# Reading a two-helix grip on a helix-turn-helix protein

The target is a bacterial helix-turn-helix domain protein, a family best known for binding DNA. The binder is a 76-residue minibinder. Every structure and every verdict on binding here is a computed prediction based on a modeled interface, not a laboratory measurement.

Target sequence: MTAPNEKDIRKKFGERLRYLRGIYKLSQEDLAHLCDLDRSYIGGVERGERNVSLLNIKKIADALSISPREFFDE

Starting design: SRAEAAAELLEKLKTLNEKEKVKAITEFFKKYYPKFGELLSKMSTLEEMLEAGKKEFGGTIAFKFFEIILKKIKEQ

A model of the two together, with the target as the first chain:
Amino acid sequence: MTAPNEKDIRKKFGERLRYLRGIYKLSQEDLAHLCDLDRSYIGGVERGERNVSLLNIKKIADALSISPREFFDE
Amino acid sequence: SRAEAAAELLEKLKTLNEKEKVKAITEFFKKYYPKFGELLSKMSTLEEMLEAGKKEFGGTIAFKFFEIILKKIKEQ
């Protein structure tokens, strides 16, 4: 089994974020507002186009009231 | 969780009148964001909540959630 490359890791995180945001009935704009981040940034992260920073992972987790580990669960 | 409770609140708000909305929103925030909830408990209308909340709690996650709730009520 090969280790995931950076592109796969970004896409997997983005898919997980989109899923969690959907469970909580938040638009990308809503989540961006809660995180004090740009909607375009959230969109890019969800599409796997951005390497989300540790700080922003924390901001998003706090806004969703979840543990950051939730982004890495299957 | 708070997020799940918020989603349930948003669904409930679709059928509530103004006074019922004020009460339901206040109860949600008293449980999950007690300091902001206490402020809201002193208000009688959504407009009063928004005005006081912006002044005293602007920039906080609690107030940002409240703004999202108001946006979704307006979209109904």

The starting design grips the target with two of its helices. On helix 1, the binder's Arg2 rests against the target's Ser65, and its Ala3 against the target's Tyr24. Helix 5 does more. Binder Ile61 meets target Asp62, while Lys64, Phe65 and Ile68 gather around target Leu34, with Lys64 and Ile68 also reaching His33. Glu67 hydrogen-bonds to His33, and Lys71 and Lys72 form salt bridges with target Asp30, which Ile68 touches too. The site is thus part greasy and part charged.

Each mutant below is compared with the reference, the best design so far, which at first is the starting design.

## Methionine in place of Arg2, leucine in place of Phe65

What happens when Arg2, lying against target Ser65 from helix 1, becomes methionine, and Phe65, packed on target Leu34 from helix 5, becomes leucine?

The pair is disfavored by the calculation, so the reference stays. Neither new side chain is placed with confidence, so the contacts can't say why. One possibility is that leucine covers Leu34 less fully than the larger aromatic ring, but the two edits aren't separated.

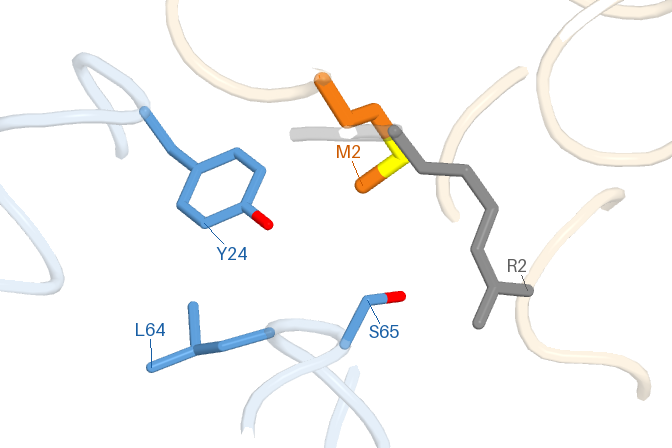
Methionine in place of Arg2, near target Tyr24, Leu64 and Ser65; the old side chain is gray, the new one orange and the target's residues blue. These views use one predicted model apiece and draw its polar contacts as dashes; some don't hold up in repeat predictions, and the text doesn't count them.

## Methionine in place of Ala3, leucine in place of Phe65

Suppose the leucine edit at Phe65 is paired instead with methionine in place of Ala3, a small helix 1 residue touching target Tyr24. Does the new partner matter?

This mutant is predicted to boost binding, and it becomes the reference. Met3 keeps Tyr24 and adds target Leu64, while Leu65 only grazes Leu34. A longer greasy side chain at position 3 probably buries more surface, though the pair shares the credit.

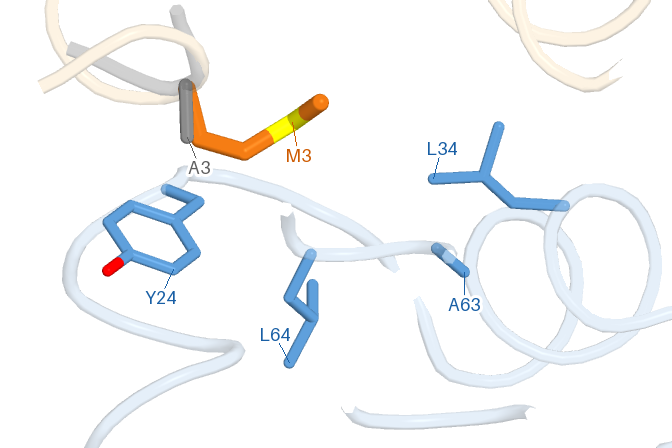
Methionine in place of Ala3, with target Tyr24, Leu34, Ala63 and Leu64.

## Alanine in place of Met3, tryptophan in place of Leu65

Met3 now covers target Tyr24 and Leu64, and Leu65 lightly touches Leu34. Can a large aromatic at position 65 make up for returning position 3 to alanine?

Predicted binding comes out about level, and the reference is kept. Ala3 holds only Tyr24. Trp65 packs on target Leu26 and Leu34 and hydrogen-bonds to the backbone of Ala63, but Ile61 loses Asp62. Gains at one end and losses at the other may roughly cancel.

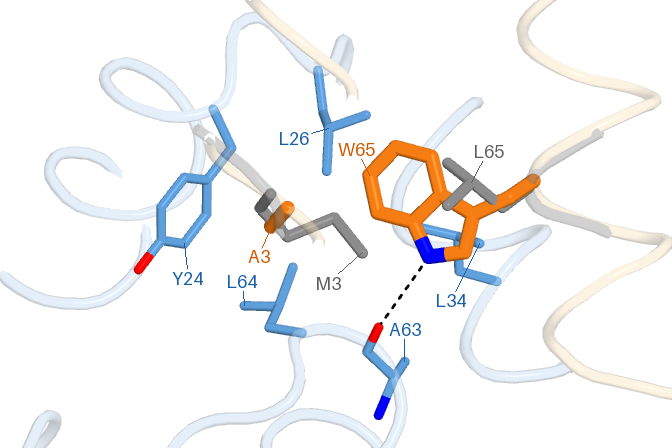
Alanine in place of Met3 and tryptophan in place of Leu65, with target Tyr24, Leu26, Leu34, Ala63 and Leu64.

## Tyrosine in place of Met3, aspartate in place of Glu67

Here Met3, on target Tyr24 and Leu64, becomes tyrosine, and Glu67, hydrogen-bonded to target His33, becomes the shorter aspartate. Does the interface tolerate both?

The calculation strongly disfavors this mutant, and the reference stands. Neither new residue has a trustworthy position. Aspartate keeps the charge but is shorter, so it may not reach His33 as well; how much of the loss belongs to tyrosine is unknown.

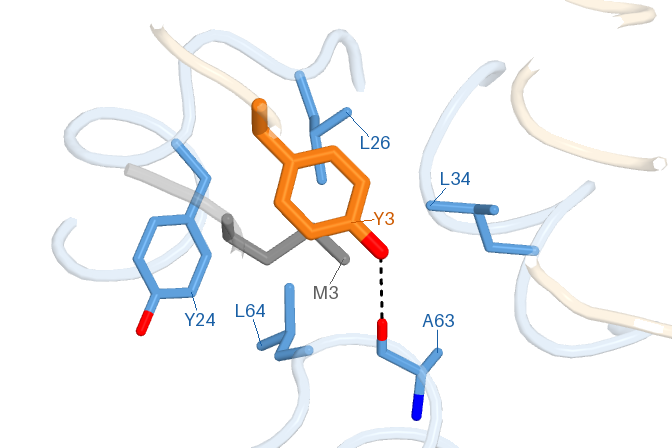
Tyrosine in place of Met3, with target Tyr24, Leu26, Leu34, Ala63 and Leu64.

## Serine in place of Met3, isoleucine in place of Tyr32

What if Met3 becomes the small, polar serine, while Tyr32, a helix 2 residue with no steady contact to the target, becomes isoleucine?

Binding is predicted to diminish greatly, so nothing is carried forward. The model settles on no reliable placement for either residue. Serine offers little greasy surface to Tyr24 and Leu64, a likely part of the problem, but a contribution from position 32 can't be excluded.

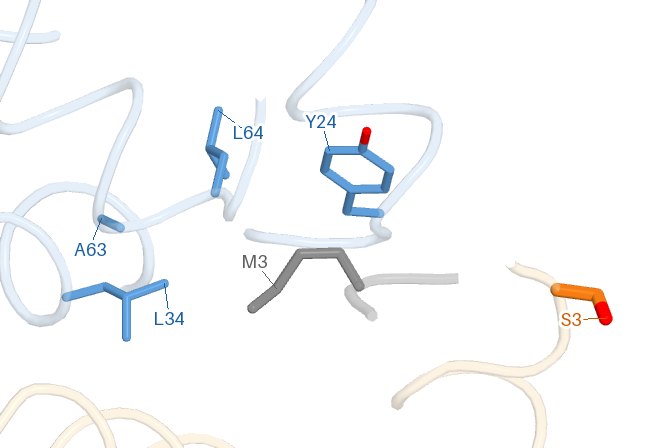
Serine in place of Met3, laid onto the reference's pose, with target Tyr24, Leu34, Ala63 and Leu64.

## Isoleucine in place of Leu65, alanine in place of Ile68

On helix 5, Leu65 brushes target Leu34, and Ile68 packs on Asp30, His33 and Leu34. How does the design fare with isoleucine at 65 and alanine at 68?

Very poorly: the mutant is strongly disfavored by the calculation, and the reference remains. The new contacts are unresolved. Alanine removes most of the greasy bulk that Ile68 supplied, which plausibly hurts, though the edit at 65 came along with it.

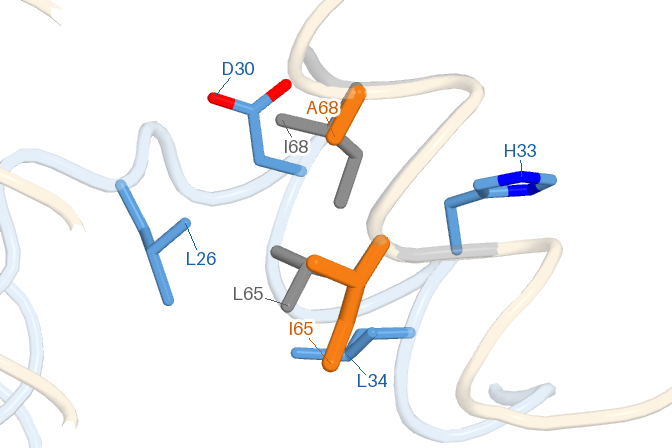
Isoleucine in place of Leu65 and alanine in place of Ile68, laid onto the reference's pose, with target Leu26, Asp30, His33 and Leu34.

## Valine in place of Met3, tryptophan in place of Ile68

Now position 68 goes the other way in size, from isoleucine to tryptophan, and Met3 becomes the shorter valine. Is more bulk on helix 5 useful when helix 1 gives some up?

The prediction is a large drop in binding, and the reference is unchanged. No dependable contacts emerge for either residue. Tryptophan may simply be too big for the space Ile68 fills, and valine may reach less of Tyr24 and Leu64; the mutant doesn't tell these apart.

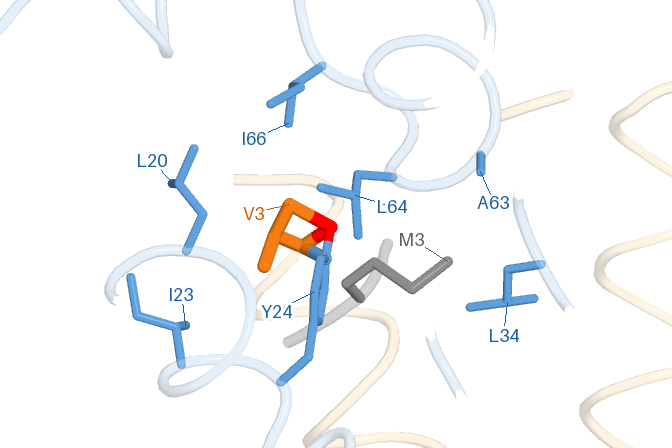
Valine in place of Met3, with target Leu20, Ile23, Tyr24, Leu34, Ala63, Leu64 and Ile66.

## Lysine in place of Arg2, alanine in place of Met3

Arg2 sits against target Ser65 and Met3 against Tyr24 and Leu64. Lysine in place of Arg2 preserves the positive charge; alanine in place of Met3 trims the greasy contact. What is the net effect?

The mutant is disfavored by a wide margin, and the reference holds. Neither residue is confidently placed. Losing methionine's greasy surface is a reasonable suspect, yet alanine at 3 came out level when tryptophan sat at 65, so the surroundings seem to count.

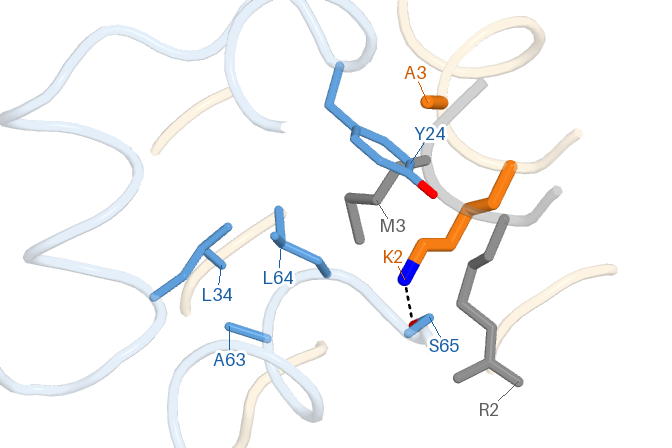
Lysine in place of Arg2 and alanine in place of Met3, with target Tyr24, Leu34, Ala63, Leu64 and Ser65.

## Methionine in place of Arg2 and of Glu4

Methionine returns at position 2, where Arg2 touches target Ser65, this time joined by methionine in place of Glu4, which lies on target Tyr24. Can helix 1 trade two charges for greasy side chains?

Yes, by this prediction: the pair is favored, and the mutant becomes the reference. Met2 still meets Ser65 and Met4 still meets Tyr24, while neighboring Met3 gains target Leu26. Glu11 loses a salt bridge with target Lys25. Greasy methionine probably suits Tyr24's ring better than a charged glutamate, but the edits were not tested apart.

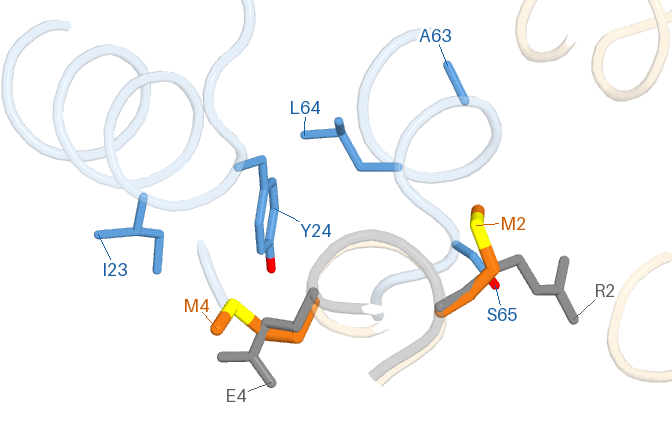
Methionine in place of Arg2 and of Glu4, with target Ile23, Tyr24, Ala63, Leu64 and Ser65.

## Isoleucine in place of Glu11, tyrosine in place of Glu67

In the reference, Glu11 on helix 1 has no steady target contact, while Glu67 on helix 5 hydrogen-bonds to target His33. What follows if they become isoleucine and tyrosine?

Predicted binding falls sharply, and both edits are dropped. Ile11 merely skims target Lys25, and Tyr67 finds no steady partner. Ile61 loses Asp62 and Ala63, and Ile68 loses His33. The missing polar link to His33 is a likely cost, although the pair is judged only together.

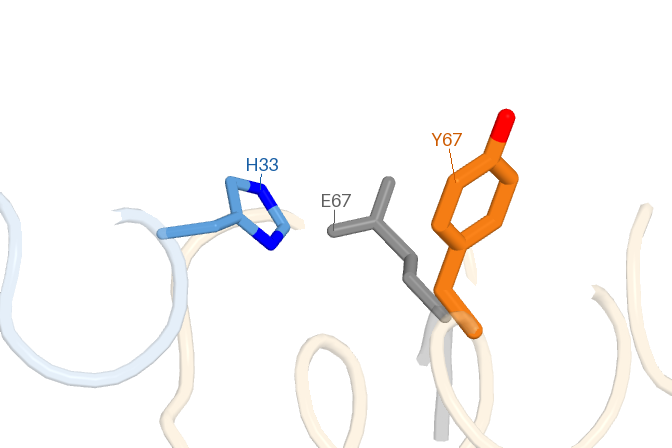
Tyrosine in place of Glu67, with target His33.

## Tyrosine in place of Ile61

Ile61, on helix 5, packs on target Asp62 and Ala63. Does a larger, aromatic side chain with a hydroxyl do better there?

The calculation sees practically no difference, so the reference keeps its isoleucine. Tyr61 packs on the same two residues. With the contacts preserved, a near tie makes sense, and this single edit suggests that the position has some room for size.

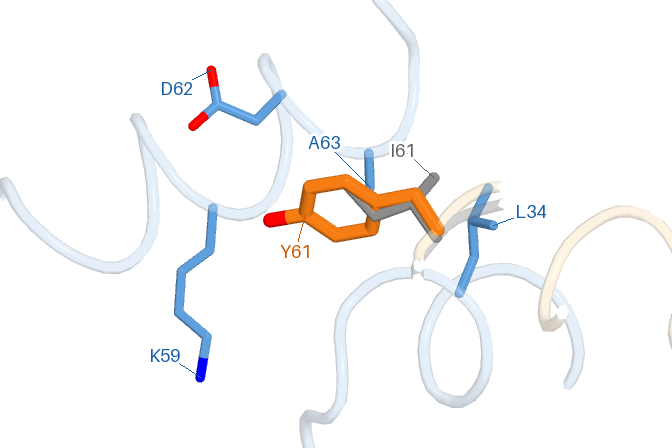
Tyrosine in place of Ile61, with target Leu34, Lys59, Asp62 and Ala63.

## Tyrosine in place of Met3, valine in place of Ile61

Met3 now spans target Tyr24, Leu26 and Leu64, and Ile61 packs on Asp62 and Ala63. Can tyrosine at 3 succeed with valine at 61?

The mutant is predicted to diminish binding severely, and the reference survives. Yet Tyr3 looks busy: it keeps all three partners, adds Leu34 and hydrogen-bonds to the backbone of Ala63. Val61 only grazes Leu34 and Ala63, and Met2 loses Ser65. Valine's smaller size may cost something, but the contacts don't fully explain so large a drop.

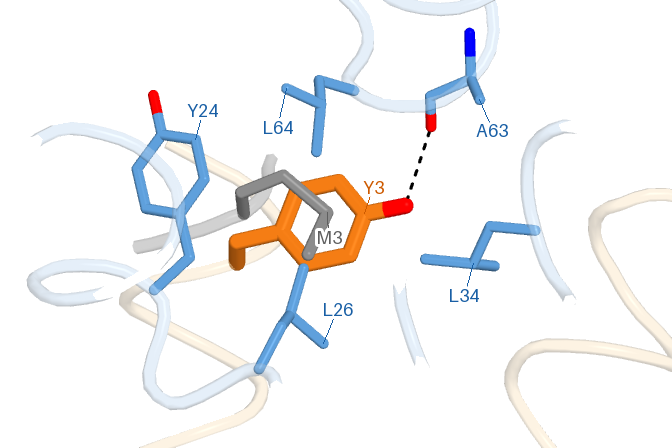
Tyrosine in place of Met3, with target Tyr24, Leu26, Leu34, Ala63 and Leu64.

## Glycine in place of Lys71

Lys71, toward the end of helix 5, forms a salt bridge with target Asp30, as does Lys72. Is one lysine enough, so that glycine can stand in for the other?

Not according to the model, which disfavors this mutant; the reference stays. Gly71 has no steady contact with the target. Because this edit stands alone, the loss belongs to position 71, and the missing positive charge opposite Asp30 is the likeliest reason.

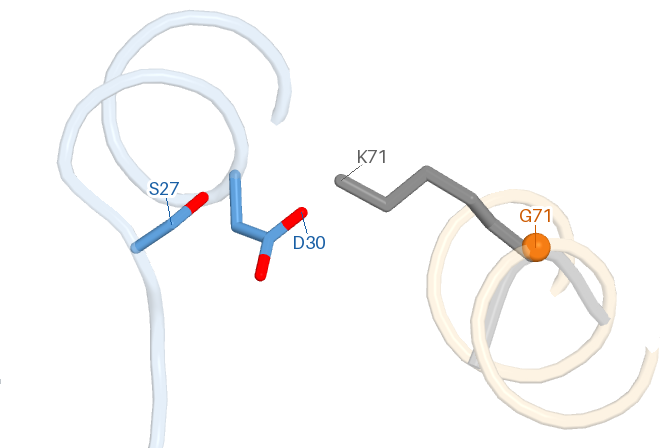
Glycine in place of Lys71, with target Ser27 and Asp30.

## Serine in place of Glu11, tyrosine in place of Leu65

Glu11 has no steady target contact, and Leu65 just touches target Leu34. Would serine at 11 and tyrosine at 65 improve matters?

The pair is disfavored by the calculation and isn't kept. Ser11 is as idle as Glu11 was. Tyr65 does pack on Leu34, but Met2 loses Ser65 and Ile61 loses Ala63. Fuller contact at one spot may be offset by these losses elsewhere.

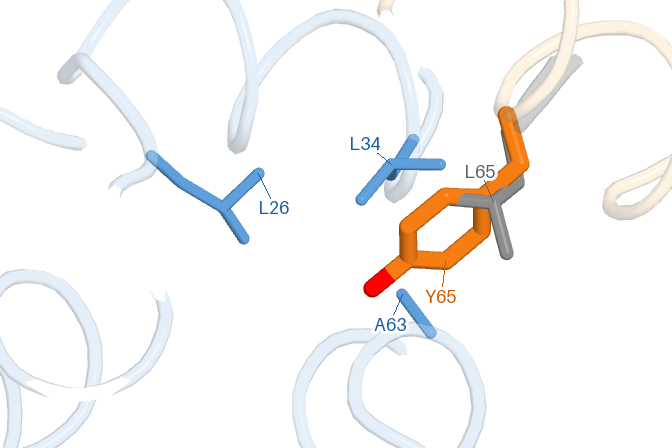
Tyrosine in place of Leu65, with target Leu26, Leu34 and Ala63.

## Arginine in place of Ile61, leucine in place of Lys64

Ile61 packs on target Asp62 and Ala63. Lys64 covers His33 and Leu34 and forms a salt bridge with Asp36. What if the charge moves, with arginine at 61 and leucine at 64?

Binding is predicted to weaken greatly, leaving the reference in place. Arg61 keeps both old partners, and Leu64 still packs on His33 and Leu34. What disappears is the salt bridge to Asp36, which leucine, being uncharged, can't form. That is a plausible cost, though arginine's share is unknown.

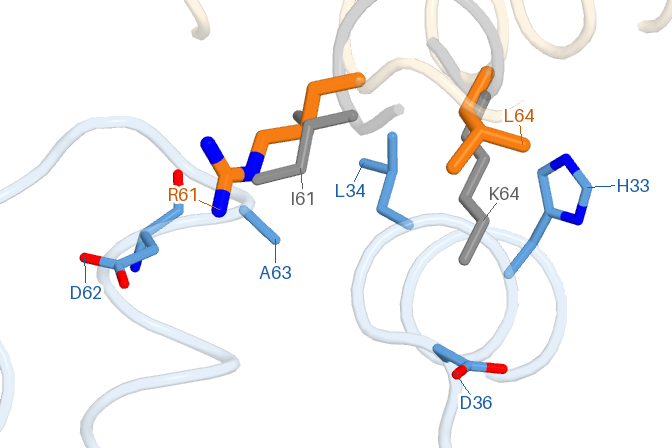
Arginine in place of Ile61 and leucine in place of Lys64, with target His33, Leu34, Asp36, Asp62 and Ala63.

## Leucine in place of Met3, glutamate in place of Ala7

Met3 touches target Tyr24, Leu26 and Leu64; Ala7, farther along helix 1, brushes Tyr24 and Lys25. Does glutamate facing Lys25 pay off alongside leucine at 3?

The mutant is strongly disfavored, so neither edit is retained. Glu7 does form a salt bridge with Lys25, as its charge would suggest, but Leu3 gives up Leu26. The new ion pair evidently doesn't rescue the design, and the contacts don't show which edit does more harm.

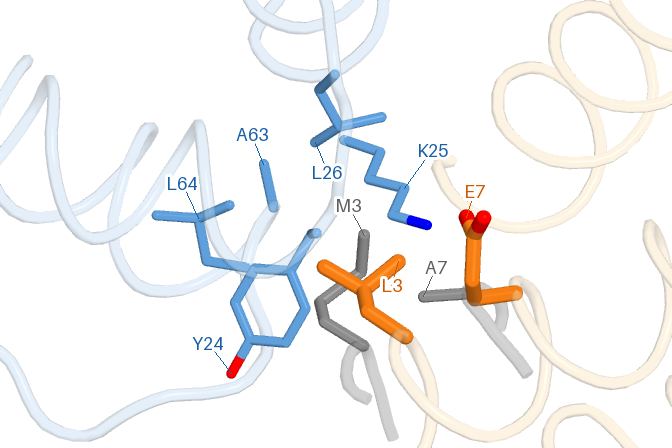
Leucine in place of Met3 and glutamate in place of Ala7, with target Tyr24, Lys25, Leu26, Ala63 and Leu64.

## Phenylalanine in place of Ile61, alanine in place of Glu67

Ile61 rests on target Asp62 and Ala63, and Glu67 hydrogen-bonds to His33. How do phenylalanine and alanine compare in their places?

Much worse, the calculation says, and the reference continues. Phe61 packs on Leu34 and Ala63 but leaves Asp62, and Ala67 touches nothing steadily. Met2 also loses Ser65, and Lys64 loses Leu34. Alanine can't replace glutamate's hydrogen bond, a likely part of the penalty.

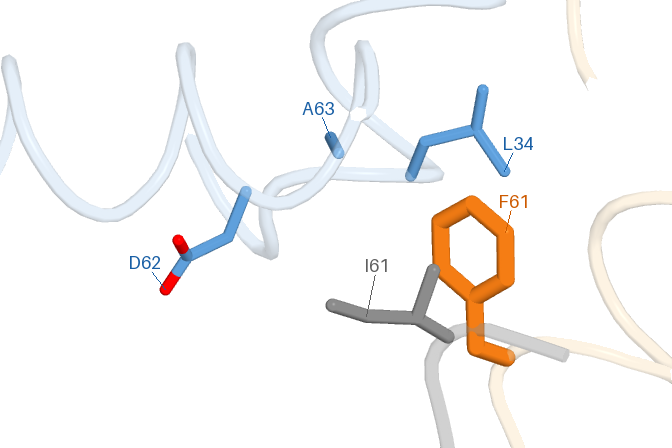
Phenylalanine in place of Ile61, with target Leu34, Asp62 and Ala63.

## Phenylalanine in place of Ala6

Ala6, on helix 1, has no steady contact with the target. Does a large greasy ring there accomplish anything?

It is predicted to boost binding, and this mutant becomes the reference. Phe6 itself only skims target Tyr24 and Leu26. Elsewhere, Leu65 now packs on Leu34 and Ile68 gains Leu26, while Met2 loses Ser65, Ile61 loses Asp62 and Ile68 loses His33. The edit earns the credit alone, perhaps by adding greasy surface near Leu26, but such mixed contacts explain it only partly.

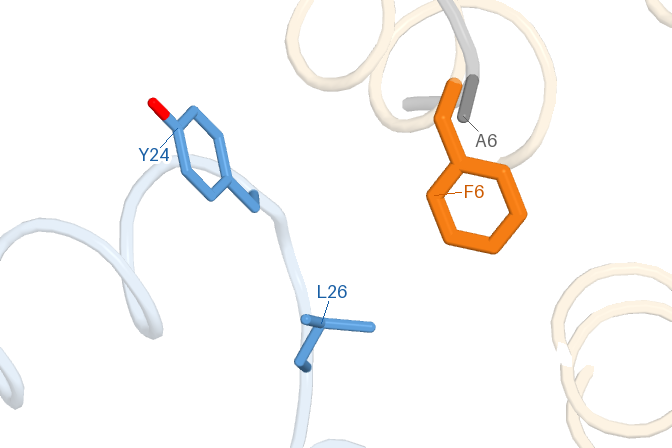
Phenylalanine in place of Ala6, with target Tyr24 and Leu26.

## Methionine in place of Lys64 and of Ile68

Methionine has already entered helix 1 at three positions. On helix 5, can it replace Lys64, which packs on target His33 and Leu34, and Ile68, which packs on Leu26, Asp30 and Leu34?

The calculation strongly disfavors the change, and the reference is retained. Neither methionine has a confident placement. Giving up lysine's positive charge may matter near the target's acidic residues, but no contact pattern is available to confirm it.

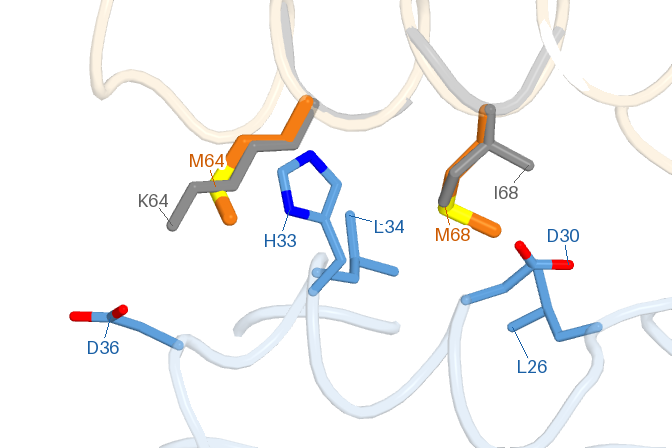
Methionine in place of Lys64 and of Ile68, laid onto the reference's pose, with target Leu26, Asp30, His33, Leu34 and Asp36.

## The best design and what this target wants

The overall best is the mutant with phenylalanine at position 6. It also carries methionine at 2, 3 and 4 and leucine at 65, and it is predicted to bind far better than the starting design.

Best design: SMMMAFAELLEKLKTLNEKEKVKAITEFFKKYYPKFGELLSKMSTLEEMLEAGKKEFGGTIAFKLFEIILKKIKEQ

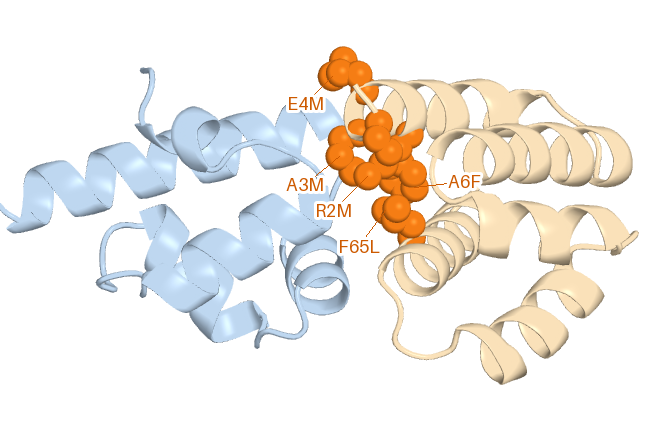
The whole final complex, with the target pale blue, the binder pale orange and the side chains that differ from the start shown as orange spheres.

The predictions favor a greasy helix 1 against target Tyr24, Leu26 and Leu64. Met3 is its center: tyrosine, serine, valine and leucine all sit in losing pairs, while alanine lost once and tied once. Methionine at 4 helps only as part of a pair with methionine at 2, which itself lost in other company. Phenylalanine at 6 is favored on its own.

Helix 5 needs a mixture. Ile68 supplies greasy packing on Leu26 and Leu34; alanine, tryptophan and methionine there all belong to losing pairs. Leucine at 65 is a workable partner for Leu34, and larger aromatics bring more contact without a predicted gain. Position 61 accepts isoleucine or tyrosine about equally, while valine, arginine and phenylalanine appear only in losing pairs.

Charge matters around this greasy core. Lys71 facing Asp30 has the clearest support, since its loss was tested alone; Lys72 faces the same residue but was never changed. Keeping Lys64 and the hydrogen bond from Glu67 to His33 is also favored, though every replacement at those positions came with a second edit.

What to avoid, then, is removing helix 5's charged and polar partners, or trimming Met3 without compensation. Nor should added contacts be trusted by themselves: several mutants gained them and were still predicted to bind less well.